Side-chain replacements in a nanobody designed against an ANTAR domain-containing protein

The target was an ANTAR domain-containing protein from Actinomycetota.

Target sequence: MTINPQHDVRPCRSDGPPVDVTTWRRCRLLEAGFATGLAARLAADHRVDIHALLQLVDRGCPPALAARILAPAGSAS

Starting nanobody, numbered sequentially rather than by an antibody scheme: EVQLLESGGGEVQPGGSLRLSCAASGFTLSKYYTSWYRQAPGKQREWVSTILTDGDPDYAESVKGRFTISRDNAKNTLYLQMSSLRAEDTAVYYCAKLEIYYYSGGGPDFIFYWGQGTLVTVKP

Modelled complex:
Amino acid sequence: MTINPQHDVRPCRSDGPPVDVTTWRRCRLLEAGFATGLAARLAADHRVDIHALLQLVDRGCPPALAARILAPAGSAS
Amino acid sequence: EVQLLESGGGEVQPGGSLRLSCAASGFTLSKYYTSWYRQAPGKQREWVSTILTDGDPDYAESVKGRFTISRDNAKNTLYLQMSSLRAEDTAVYYCAKLEIYYYSGGGPDFIFYWGQGTLVTVKP
Repeated sequence: MTINPQHDVRPCRSDGPPVDVTTWRRCRLLEAGFATGLAARLAADHRVDIHALLQLVDRGCPPALAARILAPAGSAS
Repeated sequence: EVQLLESGGGEVQPGGSLRLSCAASGFTLSKYYTSWYRQAPGKQREWVSTILTDGDPDYAESVKGRFTISRDNAKNTLYLQMSSLRAEDTAVYYCAKLEIYYYSGGGPDFIFYWGQGTLVTVKP
């Protein structure tokens, strides 16, 4: 089932020790439907307000479009 | 006052075409992200297409190659040209404006303005 050996694969688990901020951000984006690569890029970019992304997605905007609207161009693709 | 008024819906056979219009007043269309959404009976409203402020379009995967979003800045009107229509395209289609609102010490907040919708029925 696991097919991502080159990526940060730390699981998005609630029962372990606190994860670092970047992993926490990535997990929130994955839960909202962001694609794996996009979630990783957005989570790593400190300029990106993931709460704004999540709010826009919650209002019905798809994740890829939300990234195009709110994130710097390099992180949105 | 922001207003969005959709028109152009109707019944169509599978494989047919329709063009939807959204007449906007109270704001300049090209200054905002404007979109088409749709809602089929018993389903949540889903995104169809957006035209970005620079004019670049974006589409839901399910409609790519069949639908084209455009706008006419002189008429302040957004369009959705639909072709190769299928039964699953049956829905009420809504025009939407996204306003992004930045507060000092907070934000952004997102406000969607919606039209009343226009019904598209693709006969089985």

All structures and binding outcomes here were computed, and none was measured.

The first variant combined Leu52Glu in the binder's CDR2 with Phe110Ile and Phe112Met in CDR3. Leu52 had rested on target Arg68, and Phe112 on target Leu56 and Arg59. Phe110 had covered target Ala52, Gln55, Leu56 and Leu70, with a backbone hydrogen bond to Arg59. The calculation strongly disfavored the variant relative to the starting design. No reliable binding geometry emerged, and the loss could not be assigned to any one replacement.

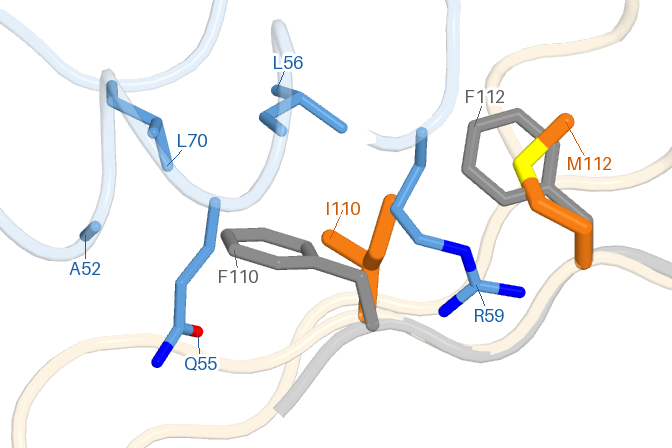
Phe110Ile and Phe112Met overlaid on the earlier pose, with old side chains gray, new ones orange, and target Ala52, Gln55, Leu56, Arg59 and Leu70 blue. Each close-up shows one of several predicted models, with close polar atoms joined by dashes; the text counts only contacts that most of the models share.

Pro108Val changed a CDR3 residue that lay against target Ala52. Predicted affinity decreased, and the starting design remained the running best. The variant could not be placed with confidence. Valine, which branches next to the backbone, may have suited the loop's shape poorly.

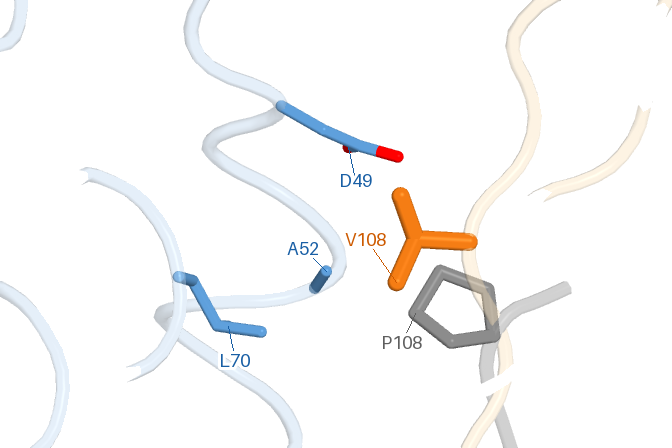
Pro108Val with target Asp49, Ala52 and Leu70.

Tyr33Ile replaced a CDR1 ring that touched target Ile69. It was predicted to be helpful and was carried forward in the running best. Ile33 kept that contact, and binder Leu98 now reached Ile69 too. The smaller aliphatic side chain probably let these hydrophobic residues fit together more closely.

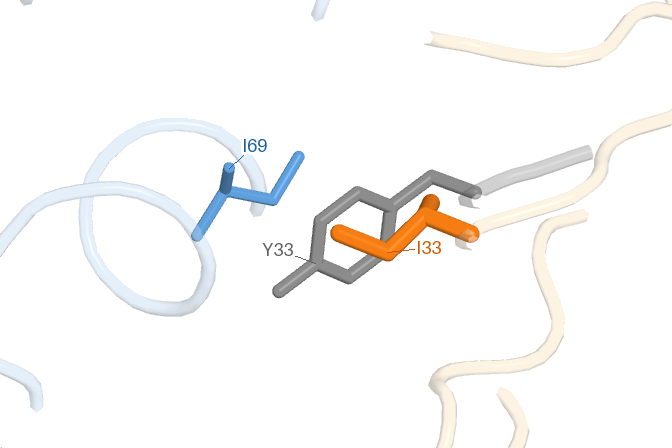
Tyr33Ile with target Ile69.

Asp58Gly removed a CDR2 carboxylate that formed a salt bridge with target Arg68. Predicted affinity fell sharply, so Asp58 stayed. Glycine hardly reached the arginine, and the likely cost was giving up a charge pair with no packing in return.

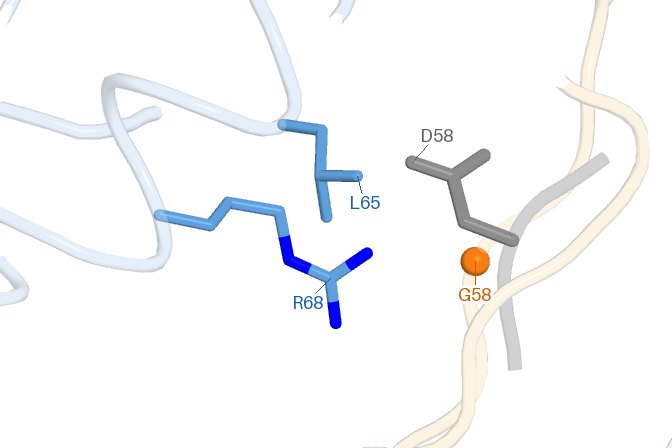
Asp58Gly with target Leu65 and Arg68.

Phe110Val shortened the binder residue that spanned target Ala52, Gln55, Leu56 and Leu70 and hydrogen-bonded through its backbone to Arg59. This was predicted to be very harmful and was dropped. Of those contacts, only Leu56 survived, suggesting that valine was too short to cover this helical surface.

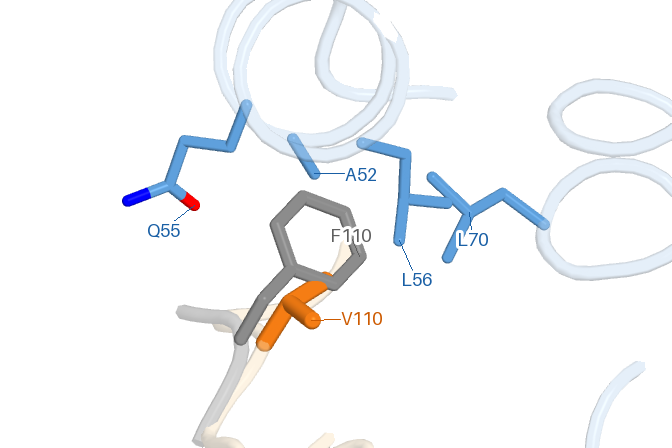
Phe110Val with target Ala52, Gln55, Leu56 and Leu70, the old binder overlaid on the new pose.

The next variant joined Asp56Asn and Asp58Asn to Phe110Val. In the running best, both binder aspartates paired with target Arg68, while Phe110 covered the patch around target Leu56. The set was strongly disfavored by the calculation and discarded. It gave no dependable pose. Neutralizing the acids may have contributed, but Phe110Val had already caused a large predicted loss alone.

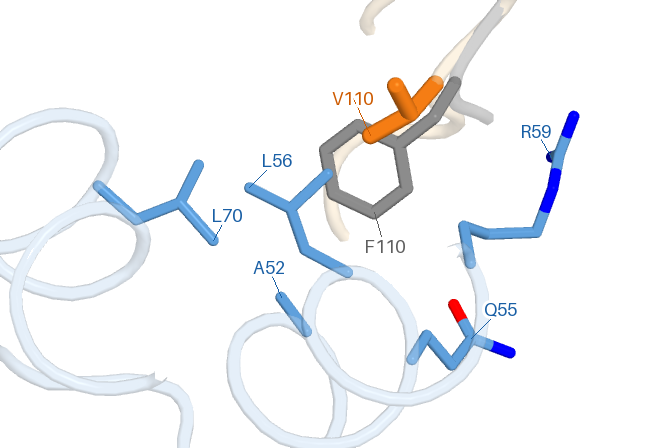
Phe110Val overlaid on the earlier pose, with target Ala52, Gln55, Leu56, Arg59 and Leu70.

Asp58Trp, Pro108Asn and Phe112Tyr came together. Asp58 had paired with target Arg68, Pro108 had touched target Ala52, and Phe112 had leaned on target Leu56 and Arg59. Predicted affinity increased, and all three joined Ile33 in the running best.

Trp58 lay across target Ala64, Leu65 and Arg68, while binder Asp54 gained a salt bridge to that arginine. Asn108 kept the proline's contact and added a backbone hydrogen bond to target Asp49, and Tyr112 kept the phenylalanine's partners. Binder Trp47 gained packing on target Gly60 and binder Ile100 on target Leu70, although Phe110 lost target Ala52, Leu70 and its bond to Arg59. Broader packing, with another acid taking up the charge pairing, was a plausible explanation, but no replacement was tested alone.

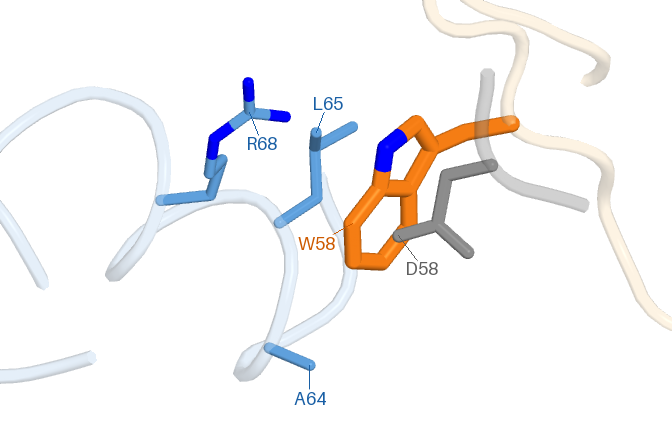
Asp58Trp with target Ala64, Leu65 and Arg68.

Leu52Glu was then tried by itself, at a binder position that now touched target Leu65 and Arg68. The calculation disfavored it heavily, and leucine was retained. Glu52 formed a salt bridge with Arg68 but left Leu65, and the pose shifted. Despite new contacts from binder Ile33 and Trp47, binder Asp54 and Asp56 lost their bridges to Arg68, and Trp58 lost target Ala64. The new charge pair apparently displaced existing ones while costing hydrophobic contact.

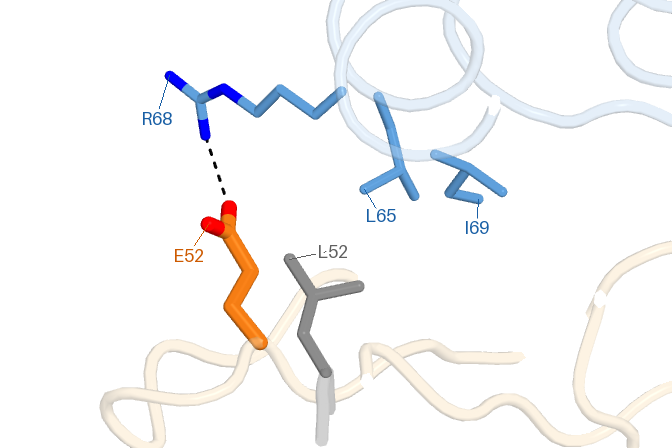
Leu52Glu with target Leu65, Arg68 and Ile69.

Phe110Arg put a positive charge where the binder's ring had rested on target Gln55, Leu56 and Arg59. A large decrease in predicted affinity left the running best unchanged. The modelled complex was too uncertain to interpret, though arginine would be expected to sit poorly between a leucine and another arginine.

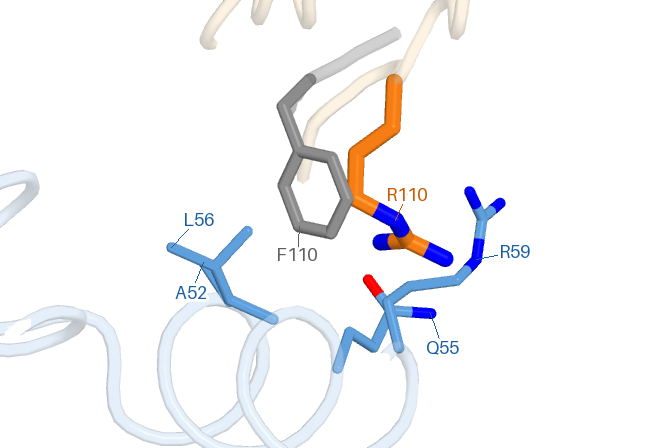
Phe110Arg overlaid on the earlier pose, with target Ala52, Gln55, Leu56 and Arg59.

Trp58Tyr was paired with Phe110Leu. The tryptophan had covered target Ala64, Leu65 and Arg68, and the phenylalanine target Gln55, Leu56 and Arg59. The pair was predicted to be harmful and was not kept. Tyr58 touched Leu65 and hydrogen-bonded to Arg68 but missed Ala64, while Leu110 sat on target Ala52 and Leu56. Binder Leu98 lost target Leu56 and Ile69, and binder Tyr112 lost Leu56. The smaller ring at position 58 may have mattered, but this variant did not separate the two effects.

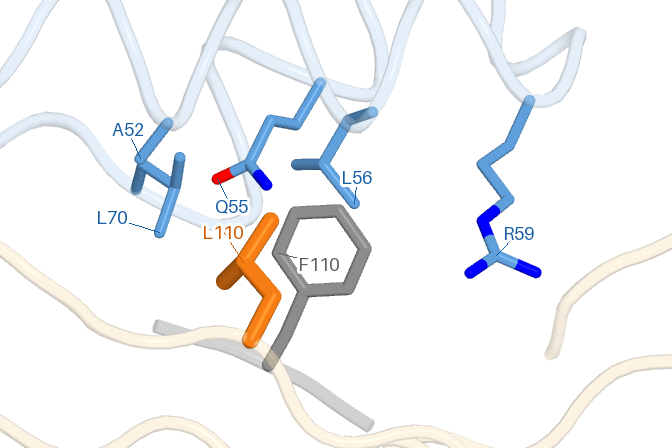
Phe110Leu with target Ala52, Gln55, Leu56, Arg59 and Leu70.

Asp56Tyr and Trp58Ile altered CDR2, where the acid had bridged to target Arg68 and the ring had spanned target Ala64, Leu65 and Arg68. Predicted affinity dropped steeply, and neither was adopted. No trustworthy pose was found. Removing a charge partner and a broad ring together probably left Arg68 poorly held.

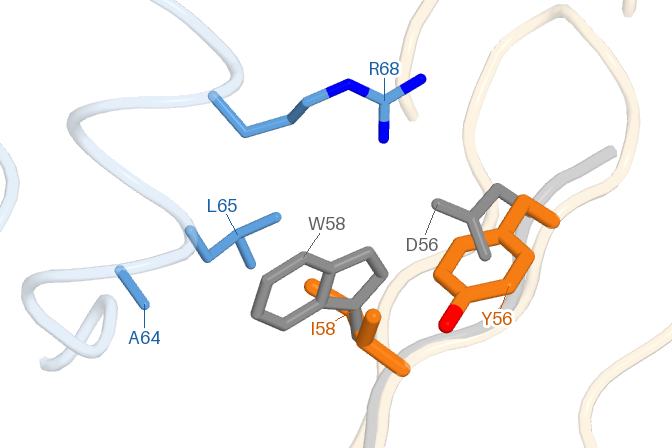
Trp58Ile and Asp56Tyr overlaid on the earlier pose, with target Ala64, Leu65 and Arg68.

Ile33Leu and Tyr102Ile changed two binder residues near target Ile69, which Ile33 pressed against and Tyr102 only grazed. The calculation disfavored the variant, and the running best stood. Leu33 still met Ile69, while Ile102 brushed target Leu70. Binder Asn108 traded its hydrogen bond to target Asp49 for one to Gln55, and Phe110 regained target Ala52, but Leu98 lost target Leu56 and Ile69. Side-chain shape at position 33 may have influenced neighboring packing, although Tyr102Ile could also have been responsible.

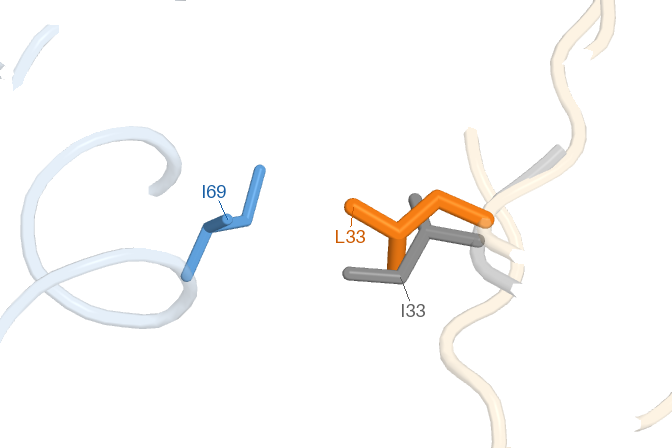
Ile33Leu with target Ile69.

Ile100Pro replaced a CDR3 side chain that rested on target Leu70. It was predicted to be harmful, so Ile100 remained. Proline made no consistent target contact. Binder Leu98 again lost target Leu56 and Ile69, while binder Leu52 gained Ile69 and Phe110 exchanged target Gln55 for Leu70. The likely causes were the missing hydrophobic contact and proline's constraint on the loop backbone.

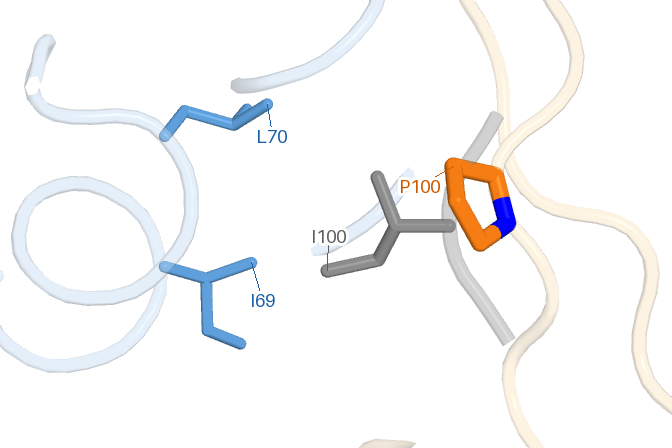
Ile100Pro with target Ile69 and Leu70.

Another variant carried Asp54Gln, Asn108Lys and Tyr112Gln. Asp54 had paired with target Arg68, Asn108 had engaged target Asp49 and Ala52, and Tyr112 had lain on target Leu56 and Arg59. Predicted affinity decreased, and the variant was set aside. Both glutamines made only marginal contact. Lys108 moved to target Leu70 and hydrogen-bonded to the backbone of Ile69, while binder Ile100 lost Leu70. A new hydrogen bond from binder Tyr103 to target Asp49 apparently did not offset the lost salt bridge and packing, though the individual effects were unresolved.

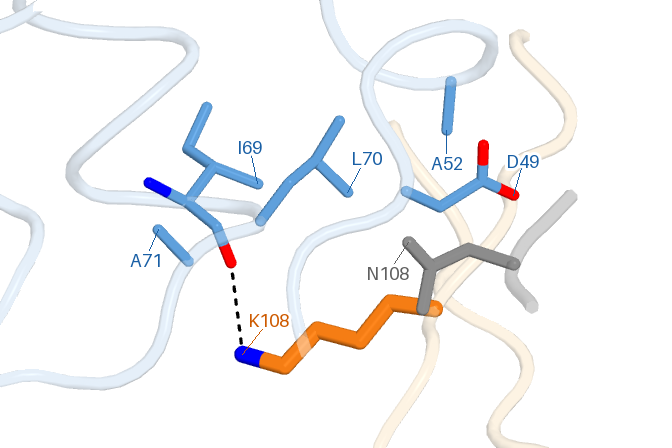
Asn108Lys with target Asp49, Ala52, Ile69, Leu70 and Ala71.

Ile33Asp, Ile100Glu and Gly106Arg introduced three charges into the binder. The isoleucines had touched target Ile69 and Leu70, respectively, and the glycine had skimmed target Arg47 and Asp49. The calculation strongly disfavored the combination, and none was carried forward. The binder's placement was uncertain, but carboxylates facing Ile69 and Leu70 would probably shed water without finding a compensating partner.

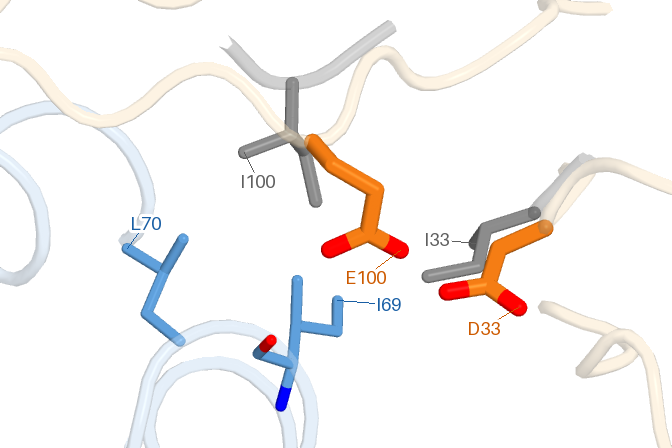
Ile33Asp and Ile100Glu overlaid on the earlier pose, with target Ile69 and Leu70.

Gly107Lys was combined with Phe110Leu. The glycine had lightly touched target Asp49, and the ring had rested on target Gln55, Leu56 and Arg59. This variant was favored by the calculation and became the running best. Lys107 still only grazed Asp49, with no salt bridge. Leu110 settled on target Ala52 and Leu56, while binder Leu98 and Tyr112 lost Leu56. These contacts did not explain the gain. Phe110Leu had also appeared in a disfavored variant with Trp58Tyr, so the accompanying replacement evidently mattered.

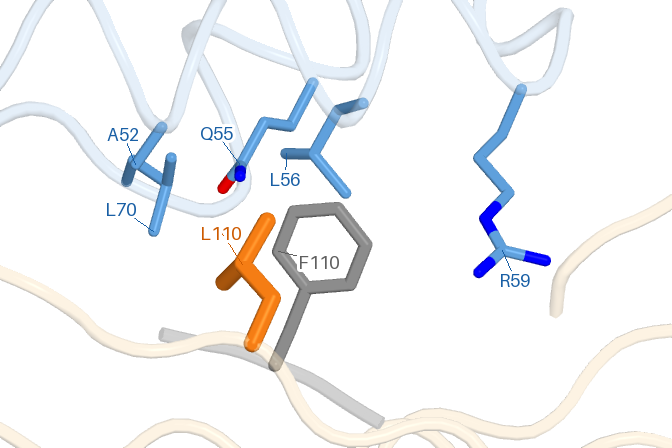
Phe110Leu with target Ala52, Gln55, Leu56, Arg59 and Leu70.

Gly106His added a side chain where CDR3 passed close to target Arg47, Val48 and Asp49. It was predicted to be harmless but of no clear benefit, and the running best kept glycine. His106 lay against target His46 and Arg47, suggesting that extra contact at this edge counted for little.

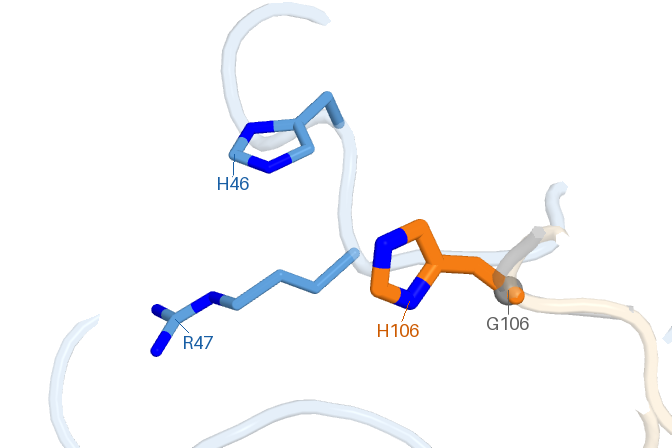
Gly106His with target His46 and Arg47.

The best design overall carried Tyr33Ile, Asp58Trp, Gly107Lys, Pro108Asn, Phe110Leu and Phe112Tyr. The calculation favored it over the start by a wide margin, with moderate confidence in the predicted interface.

Final sequence: EVQLLESGGGEVQPGGSLRLSCAASGFTLSKYITSWYRQAPGKQREWVSTILTDGDPWYAESVKGRFTISRDNAKNTLYLQMSSLRAEDTAVYYCAKLEIYYYSGGKNDLIYYWGQGTLVTVKP

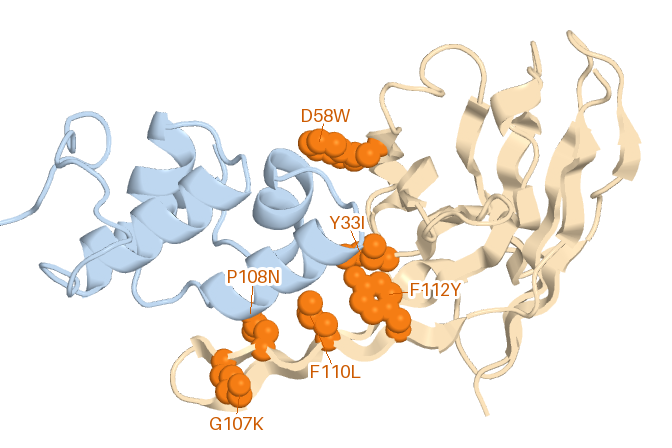
The whole final complex, with the target pale blue, the binder pale orange, and side chains that differ from the start as orange spheres.

Against this target, the predictions favored hydrophobic cover for the helical stretch from Ala64 to Leu70. Binder Ile33 met target Ile69, Ile100 met target Leu70, and Leu52 and Trp58 shared target Leu65 and Arg68, with framework Trp47 and Thr50 also on Leu65. Binder Asp54 and Asp56 supplied the charge partners for Arg68, alongside the broad ring at position 58.

On the target surface from Asp49 to Arg59, the favored arrangement had binder Asn108 bonding through its backbone to Asp49, a sizeable hydrophobic residue at binder position 110 (phenylalanine, or leucine alongside Lys107) on target Leu56, and an aromatic ring at binder position 112 on Arg59. Single replacements in the binder argued against glutamate at 52, glycine at 58, proline at 100, valine at 108, and valine or arginine at 110. Less directly, combined replacements argued against acids facing target Ile69 and Leu70 and against removing the binder's acids at 54 and 56.